The target here is a bacterial lipoyl-binding domain-containing protein, a small domain of a family best known for carrying a cofactor on a lysine. The binder is a nanobody of 122 residues, and in both chains residues are numbered sequentially from the first one shown, not by an antibody scheme. Every structure and every ranking described below was computed; nothing was measured at the bench.

Target sequence: MPGVIVEVRVEPGQEVAKGDILLILEAMKMQNEIRAADAGVVSAVHVAAHDTVGGGDKLVEFAPAAAAEE

Starting nanobody sequence: QVQLQESGGGLVQAGGSLRLSCAASGNISSLNPSGWYRQAPGKERELVAGIDSYGRTNYADSVKGRFTISRDNAKNTVYLQMNSLKPEDTAVYYCAVIVFRTRDGIRFYMYWGQGTQVTVSS

Co-folded model of the target and the binder:
Amino acid sequence: MPGVIVEVRVEPGQEVAKGDILLILEAMKMQNEIRAADAGVVSAVHVAAHDTVGGGDKLVEFAPAAAAEE
Amino acid sequence: QVQLQESGGGLVQAGGSLRLSCAASGNISSLNPSGWYRQAPGKERELVAGIDSYGRTNYADSVKGRFTISRDNAKNTVYLQMNSLKPEDTAVYYCAVIVFRTRDGIRFYMYWGQGTQVTVSS
């Protein structure tokens, strides 16, 4: 069964701290907060609110750690 | 790798009870939302019950008050207690687990068991 993106709280170029909510995904009729595992800079966001996502889909990418200091 | 094994299905008379188990193997964190789906012949697979990493639960309207989802994190096992069973509960029941991978960006995965048959006779 696919998931549905409820909200995207980040955009490319945005700095995030560990624990920041990146997006909210609905699956199993429950809202799931997807949080950053570490501080970093978002390099790409592949989804928008209301998108249906499937297994293995890449949702958010982060820049390499060296690039985070721009 | 995550593997899911259901057990506890079978034939039961209406009004009876069954308890389904879903034993997960592999590296499952306490943040993995889990649930039970069912599929009757000729019908689409439907969500029956879900439980999130915080223990919050959700149920289909058709099973509220009769079914209870629970989890034993020490055993890495999710349960579905089914009481007051009706013939319309007859279906193959599947457990499912959601996994988020964070090592290489954010990815979403959903894993399924093979299913266990529940048949409720009148």

In its predicted pose, the starting nanobody leaned on the target mostly through its third loop, CDR3. Ile106 sat among the target's Leu22, Leu59, Val60 and Phe62, and its backbone hydrogen-bonded to the backbone of Leu59 and Val60. Next to it, Arg107 reached the backbone of target Gly56 with its side chain, although it also lay near Lys58, which carries the same charge. Phe108 packed against Gly3, Leu25 and Gly54, and its backbone paired with that of Gly56. Met110 covered the target's Met1 and Met28. Elsewhere in CDR3, Phe100 rested on Asn32 and Ile34, Ile98 on Ala27 and Met28, and Thr102 on Ala37. CDR2 added Asp52 against Met30, while the framework residues Tyr37, Leu47 and Trp112 touched the patch around Met1, Met28 and Lys29. This starting design was the first incumbent, the design against which each mutant was compared.

The first mutant carried Gly35→Leu/Arg107→His. Gly35, in CDR1, made only marginal contact with the target's Met28, whereas Arg107 hydrogen-bonded to the backbone of Gly56 and packed on Lys58. The mutant scored far below the incumbent, which was kept. Its predicted pose was too uncertain for new contacts to be read at either position. One possible reason is size, since leucine puts a bulky side chain where glycine had none, but the pair does not show which change did the harm.

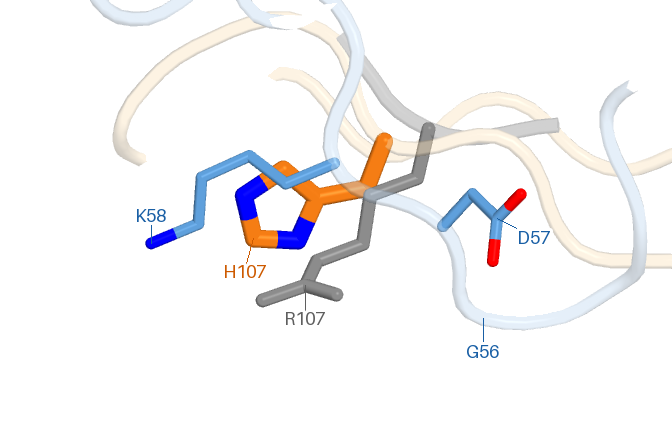
Arg107→His near Gly56, Asp57 and Lys58 of the target; in this and the later close-ups the old side chain is gray, the new one orange and the target's residues blue. Each close-up shows one of several predicted models, with close polar atoms joined by dashes; the text counts only contacts that most of the models share.

Next came Ile106→Thr/Met110→Lys, two changes in CDR3. Ile106 packed on Leu22, Leu59, Val60 and Phe62, and Met110 on Met1 and Met28. This mutant ranked worse than the incumbent and was set aside. Thr106 kept its backbone hydrogen bonds to Leu59 and Val60 but packed on those two residues alone, and Lys110 held on to Met1 while losing Met28. Both changes put a more polar side chain against a largely greasy surface, which probably explains the drop, though not how it divides between them.

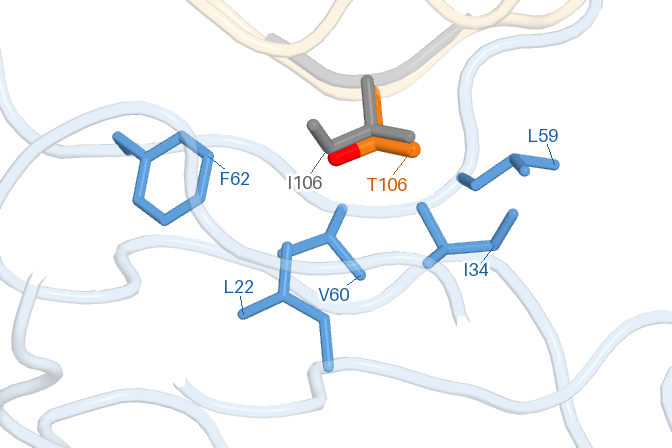
Ile106→Thr beside the target's Leu22, Ile34, Leu59, Val60 and Phe62.

The changes in the following mutant, Arg56→Ile/Asn58→Glu, both fell in CDR2. Arg56 grazed Met30, and Asn58 lay loosely against Met28, Lys29 and Met30. The score was about level with the incumbent's, and the incumbent stayed. Ile56 and Glu58 made the same slight contacts as the residues they replaced. With so little resting on either side chain, a change of charge or polarity there probably had little to act on.

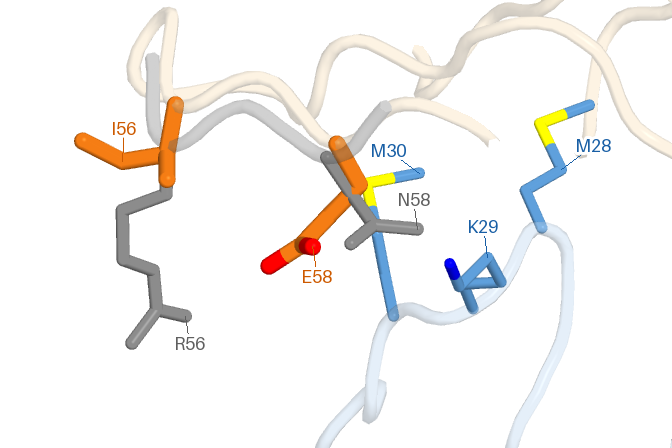
Arg56→Ile and Asn58→Glu near the target's Met28, Lys29 and Met30.

Asp52→Thr/Ile106→Val was then tried on the same starting sequence. Asp52 packed on Met30 from CDR2, and Ile106 occupied the greasy site already described. The mutant scored above the incumbent and replaced it, so both changes were carried forward. Thr52 still packed on Met30. Val106 kept its backbone hydrogen bonds and its packing on Leu59, Val60 and Phe62, exchanging Leu22 for Ile34. Away from the changes, Arg103 formed a salt bridge with the target's Asp38, while a few contacts of Tyr37, Ile98 and Phe108 were lost. Valine is smaller than isoleucine but just as nonpolar, so it may simply suit the site better; the contacts do not settle which change mattered.

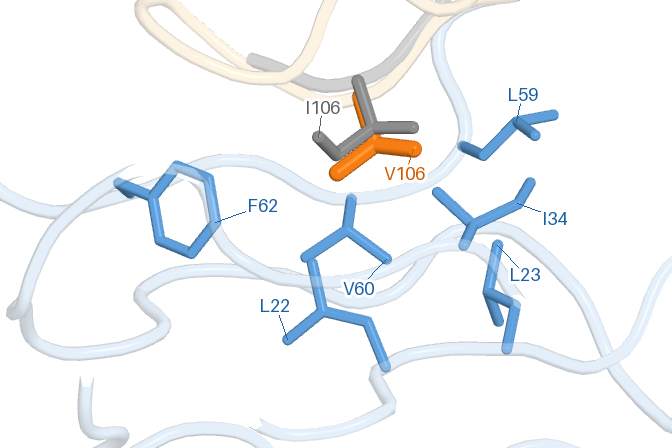
Ile106→Val among the target's Leu22, Leu23, Ile34, Leu59, Val60 and Phe62.

Asp104→Ser/Gly105→Phe altered two neighbors in CDR3. Asp104 had no steady contact with the target, and Gly105 only skimmed Val60, Glu61 and Phe62. The mutant ranked better than the incumbent and took its place, with both changes retained. Ser104 now paired through its backbone with the backbone of Phe62, and Phe105 packed on Lys58 and Glu61. A plausible reason is the added surface of phenylalanine where glycine had no side chain to offer, although the new backbone pairing at 104 arrived at the same time.

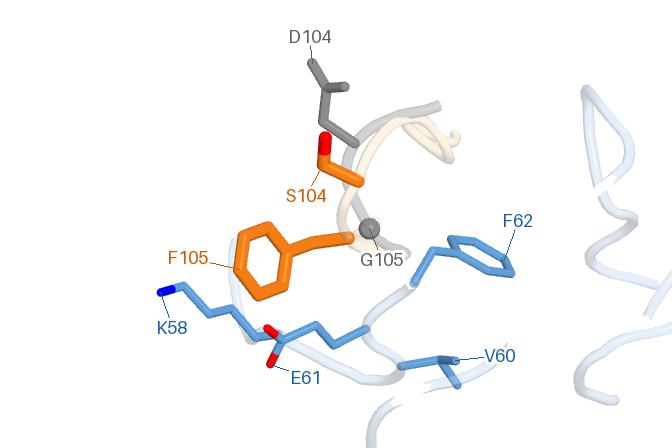
Gly105→Phe and Asp104→Ser beside the target's Lys58, Val60, Glu61 and Phe62.

In Arg56→Tyr/Ser104→Glu, the first change was in CDR2, where Arg56 made slight contact with Met30, and the second was in CDR3, where Ser104 bonded through its backbone to Phe62. The mutant ranked about the same as the incumbent, which was kept. Tyr56 packed more fully on Met30, and Glu104 preserved the backbone pairing with Phe62. Since that pairing does not use the side chain, a swap at 104 may well cost little; the extra packing at 56 brought no visible gain.

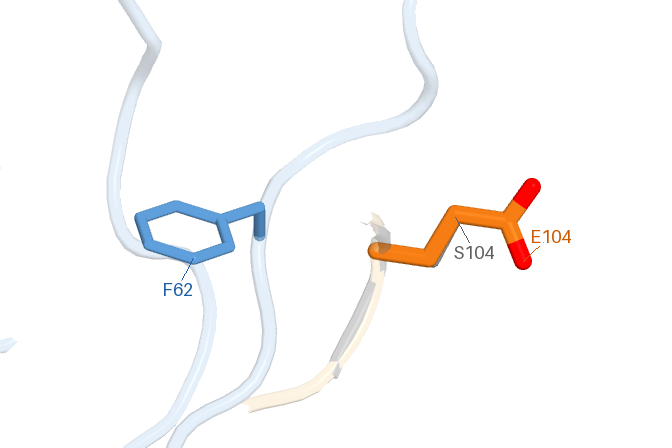
Ser104→Glu near the target's Phe62.

Tyr54→Val/Phe108→Lys touched two aromatic residues. Tyr54, in CDR2, hydrogen-bonded through its side chain to the backbone of Gln31 and packed on Glu33. Phe108 by now packed on Leu25, Val53, Gly54 and Gly55, with its backbone paired to Gly56. The score fell far below the incumbent's, and neither change was kept. Val54 had no steady contact with the target. Lys108 retained its backbone pairing and some packing on Leu25, and reached the backbone of Met1, but lost the rest of its packing. Replacing an aromatic ring with a charged chain in a mostly nonpolar pocket is a likely part of the cause, alongside the lost contacts of Tyr54.

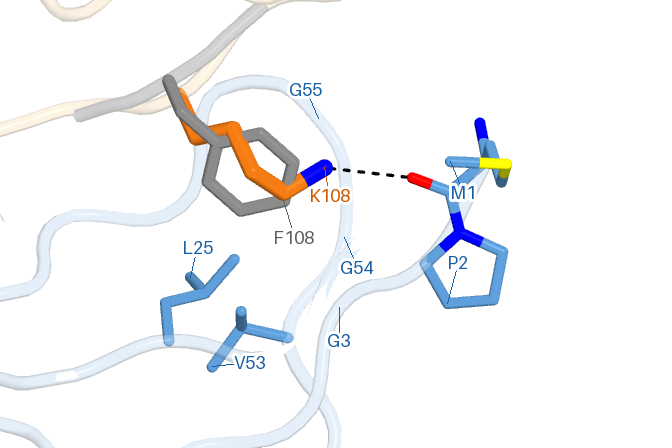
Phe108→Lys with the target's Met1, Pro2, Gly3, Leu25, Val53, Gly54 and Gly55.

Pro33→Val/Phe105→Gln paired a CDR1 change with one in CDR3. Pro33 packed on the target's Asn32, and Phe105 on Lys58 and Glu61. The result was about even with the incumbent, which stayed in place. Val33 packed on Met28 instead of Asn32, and Gln105 kept Lys58 but gave up Glu61. Other contacts shifted too: Leu31 gained Ile34, while Tyr54, Val106 and Arg107 each lost one partner. The contacts do not say why these differences balanced, but Lys58 evidently accepted either an aromatic or a polar neighbor in the model.

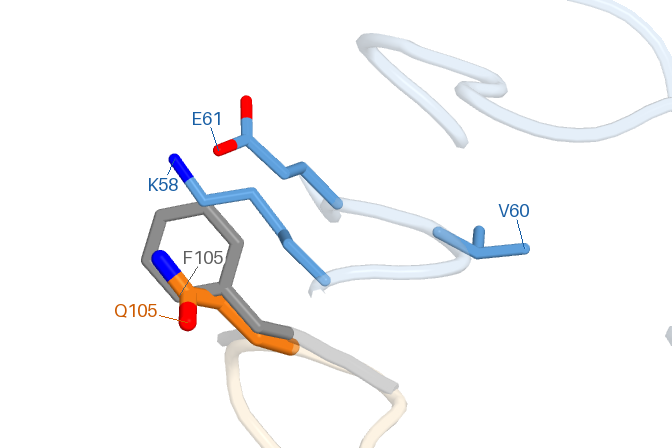
Phe105→Gln near the target's Lys58, Val60 and Glu61.

Thr52→Asp/Met110→Phe followed, the first change putting back the residue found at 52 in the starting sequence. Thr52 packed on Met30, and Met110 on Met1 and Met28. This mutant scored above the incumbent and became the new one, with Asp52 and Phe110 carried forward. Asp52 made the same contact as Thr52, while Phe110 packed on Ala27 as well as Met1 and Met28. Tyr54 now hydrogen-bonded to the side chains of Glu33 and Arg35 rather than to the backbone of Gln31, and Phe108 added Leu59. The larger nonpolar surface of Phe110 is a reasonable explanation, but Asp52 came with it and cannot be excluded.

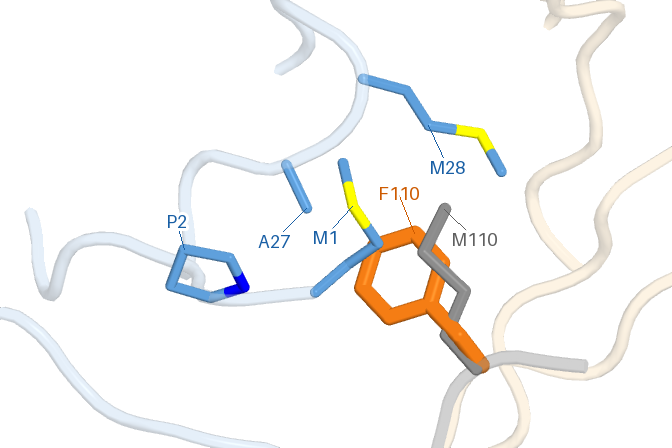
Met110→Phe over the target's Met1, Pro2, Ala27 and Met28.

The next mutant combined Gly50→Val/Val106→Phe. Gly50, in CDR2, barely met Met30; Val106 packed on Ile34, Leu59, Val60 and Phe62. The mutant ranked far worse, and the incumbent was retained. Val50 packed on Met28 and Met30. Phe106 kept its backbone hydrogen bonds and touched Leu22, Ile34 and Phe62, but no longer packed on Leu59 or Val60. Thr102 lost its hydrogen bond to the backbone of Ala37, and Arg103 its salt bridge with Asp38. Both new side chains are larger than the old, so crowding that shifted the loop is a fair inference, with the share of each unknown.

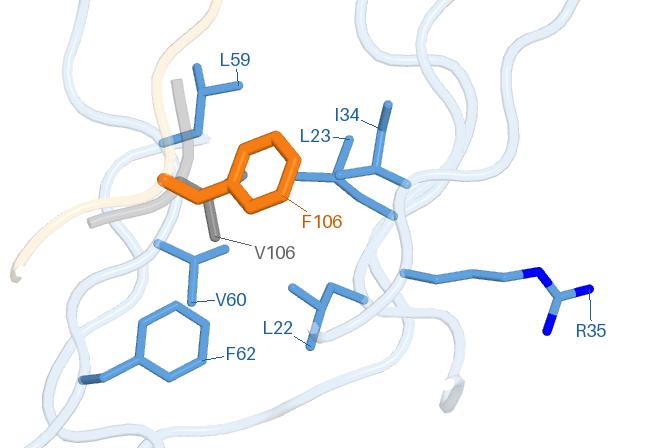
Val106→Phe with the target's Leu22, Leu23, Ile34, Arg35, Leu59, Val60 and Phe62.

Gly35→Leu/Phe100→Tyr joined a CDR1 change to one in CDR3. Gly35 had only a slight contact with Met28, and Phe100 packed on Asn32 and Ile34. It scored far below the incumbent, so both changes were dropped. Leu35 packed on Met28 and Met30, and Tyr100 hydrogen-bonded to Asn32 while still packing on Ile34. Those local gains came with losses elsewhere: Leu47 left Met28, and the links from Thr102 to Ala37 and from Arg103 to Asp38 disappeared. The added bulk at 35 may have displaced the nanobody slightly, but the pair leaves this open.

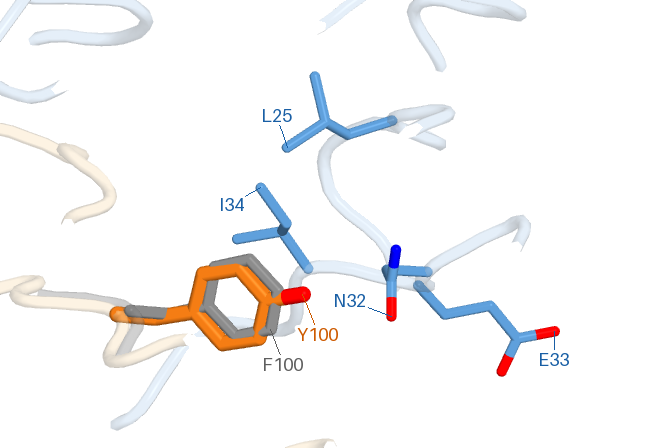
Phe100→Tyr beside the target's Leu25, Asn32, Glu33 and Ile34.

Thr102→Val/Phe108→Asn changed two CDR3 residues. The side chain of Thr102 hydrogen-bonded to the backbone of Arg35 and Ala37; Phe108 packed on Leu25, Val53, Gly54, Gly55 and Leu59. The mutant ranked far worse than the incumbent, which remained. Val102 packed on Ala36 and Ala37 but, having no polar group in its side chain, could not replace the hydrogen bonds. Asn108 kept only the backbone pairing with Gly56. The loss of a large nonpolar side chain at 108 and of hydrogen bonds at 102 both plausibly contributed.

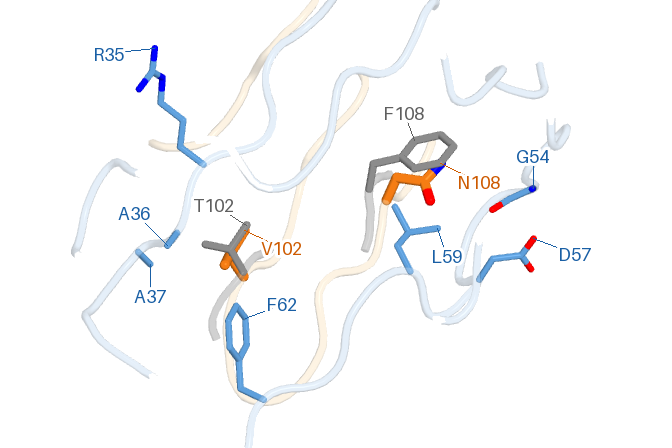
Phe108→Asn and Thr102→Val with the target's Arg35, Ala36, Ala37, Gly54, Asp57, Leu59 and Phe62.

With Ile51→Ser/Phe108→Leu, the CDR2 residue Ile51 had only a faint contact with Met30, while Phe108 filled the same pocket as before. The score dropped far below that of the incumbent, and the mutant was discarded. Ser51 touched Met30 no more than Ile51 had. Leu108 stayed on Leu25 and Leu59 and kept its backbone pairing, but lost Val53, Gly54 and Gly55; Tyr54 also lost its contacts with Glu33 and Arg35. Leucine is nonpolar yet smaller than phenylalanine and not aromatic, so it probably filled the pocket less well, though Ser51 may have added to the harm.

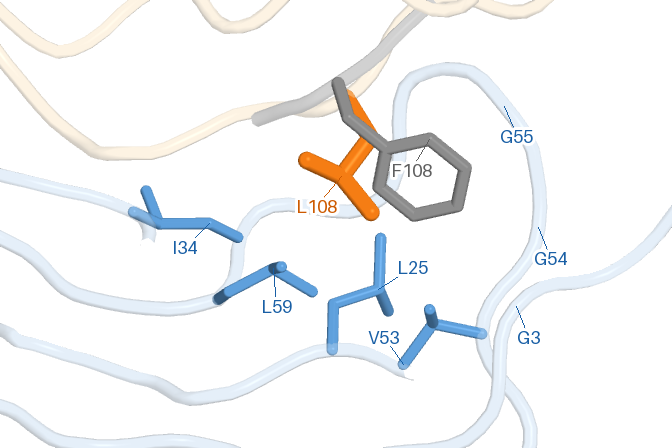
Phe108→Leu with the target's Gly3, Leu25, Ile34, Val53, Gly54, Gly55 and Leu59.

Asp52→Glu/Phe100→Tyr came next. Asp52 packed on Met30, and Phe100 on Asn32 and Ile34. The mutant ranked worse than the incumbent, which kept its place. Glu52 still packed on Met30, but Tyr100 held only Ile34 and this time made no hydrogen bond to Asn32. Pro33 and Asn58 gained contacts with the methionines, while Ile98 lost Met28 and Phe110 lost Ala27. The added hydroxyl of tyrosine may fit poorly beside Ile34, but the longer acid at 52 is an equally open possibility.

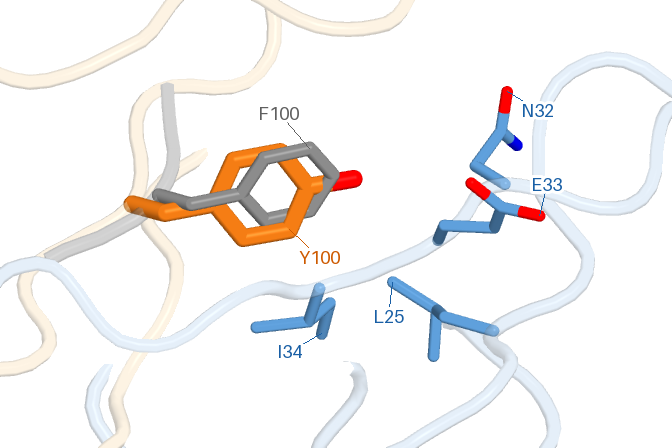
Phe100→Tyr near the target's Leu25, Asn32, Glu33 and Ile34.

Gly50→Leu/Phe108→Asn paired the glycine of CDR2, which just touched Met30, with the phenylalanine resting on Leu25, Val53, Gly54, Gly55 and Leu59. It scored far below the incumbent and was not kept. The model gave no pose reliable enough to describe contacts for either new residue. A bulky side chain replacing glycine and a small polar one replacing an aromatic ring are both credible causes.

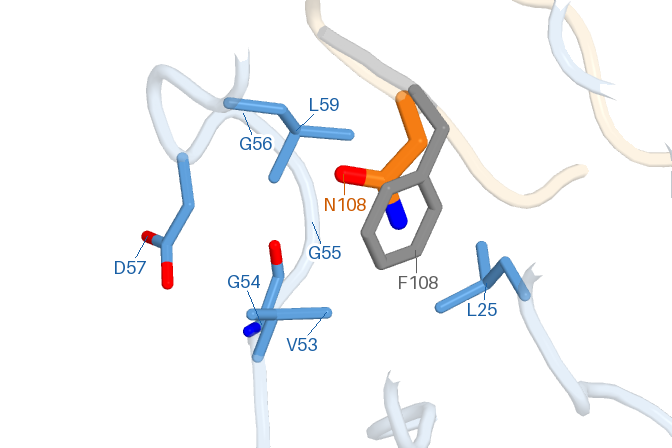
Phe108→Asn with the target's Leu25, Val53, Gly54, Gly55, Gly56, Asp57 and Leu59.

In Tyr54→Phe/Phe105→Glu, Tyr54 hydrogen-bonded to Glu33 and Arg35 and packed on Glu33, while Phe105 packed on Lys58 and Glu61. This mutant ranked worse, and the incumbent was retained. Phe54 scarcely met Glu33 and, without tyrosine's hydroxyl, made neither hydrogen bond. Glu105 formed a salt bridge with Lys58 but lost Glu61. The new charge pair evidently did not make up for the losses in the prediction, and the missing hydroxyl at 54 is a likely contributor.

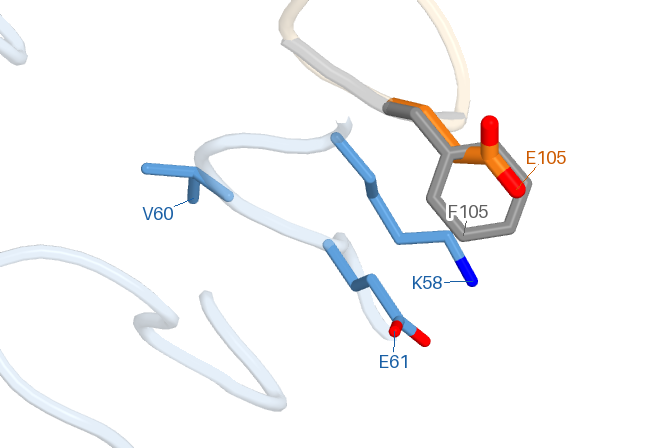
Phe105→Glu beside the target's Lys58, Val60 and Glu61.

Gly35→Met/Phe108→Leu again combined CDR1 with CDR3. Gly35 lay lightly against Met28, and Phe108 was packed into its pocket of Leu25, Val53, Gly54, Gly55 and Leu59. The mutant's score was far below the incumbent's, and both changes were abandoned. Met35 packed on Met28 and Met30, but Leu108 kept only Leu25 and its backbone pairing with Gly56. Leu47 lost Met28, and the contacts of Thr102 with Ala37 and Arg103 with Asp38 were gone. Extra bulk at 35 and a poorer fill at 108 could each account for this.

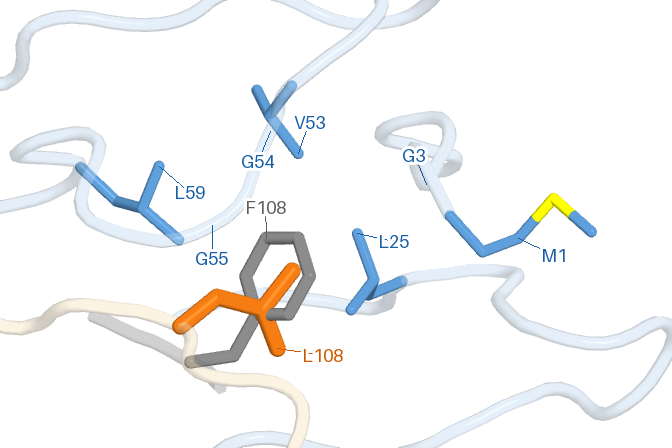
Phe108→Leu with the target's Met1, Gly3, Leu25, Val53, Gly54, Gly55 and Leu59.

Arg103→Pro/Phe110→Trp altered both ends of the CDR3 contact. Arg103 packed on Ala37 and formed a salt bridge with Asp38; Phe110 packed on Met1, Ala27 and Met28. The mutant ranked far worse, leaving the incumbent in place. Pro103 had no steady contact with the target. Trp110 kept all three of Phe110's partners and added a hydrogen bond to the backbone of Met1. Because the contacts at 110 were preserved, the loss of a charged partner for Asp38 looks the likelier reason, though the larger tryptophan is not cleared.

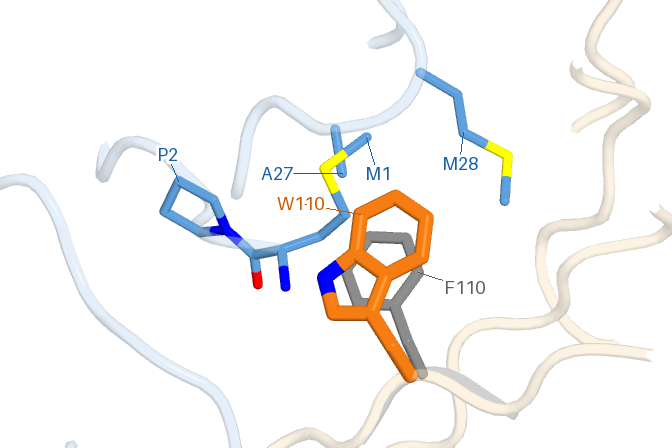
Phe110→Trp over the target's Met1, Pro2, Ala27 and Met28.

The best design overall was therefore the incumbent established by Thr52→Asp/Met110→Phe. Relative to the starting nanobody it carries Asp104→Ser, Gly105→Phe, Ile106→Val and Met110→Phe, with Asp52 as it was at the outset. It ranked far better than the start, and its predicted interface is confident.

Final nanobody sequence: QVQLQESGGGLVQAGGSLRLSCAASGNISSLNPSGWYRQAPGKERELVAGIDSYGRTNYADSVKGRFTISRDNAKNTVYLQMNSLKPEDTAVYYCAVIVFRTRSFVRFYFYWGQGTQVTVSS

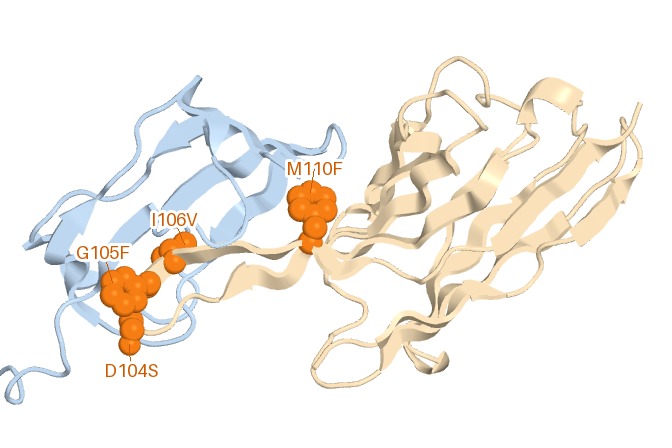
The whole final complex, with the target pale blue, the nanobody pale orange and the side chains that differ from the start shown as orange spheres.

Taken together, the predictions favor a binder that lays a largely nonpolar CDR3 along this target and anchors its edges with a few polar contacts. Every mutant carried two changes, so these lessons concern patterns, not proven single effects. The most consistent is at 108, where the pocket of Leu25, Val53, Gly54, Gly55 and Leu59 favors phenylalanine: lysine, asparagine and leucine all appeared in mutants that ranked far worse. At 106, beside Ile34, Leu59, Val60 and Phe62, a medium-sized nonpolar residue is favored, valine above all; threonine and phenylalanine each came with a loss. At 110, phenylalanine suits Met1, Ala27 and Met28, whereas lysine fared poorly in its pair and tryptophan remains unresolved.

Around these, the predictions favor keeping Phe100 against Ile34, Tyr54 for its hydrogen bonds to Glu33 and Arg35, Thr102 for the backbone of Arg35 and Ala37, and Arg103 for Asp38. Phe105 is a good choice over Lys58 and Glu61, though glutamine there was part of a mutant that held level. Positions 33, 56, 58 and 104 tolerated the changes tried, and 52 accepted aspartate or threonine, with glutamate in doubt. What to avoid is bulk in place of Gly35 or Gly50, since every such mutant ranked far worse even when the new side chain gained contacts, and polar or charged side chains in the greasy pockets under 106 and 108.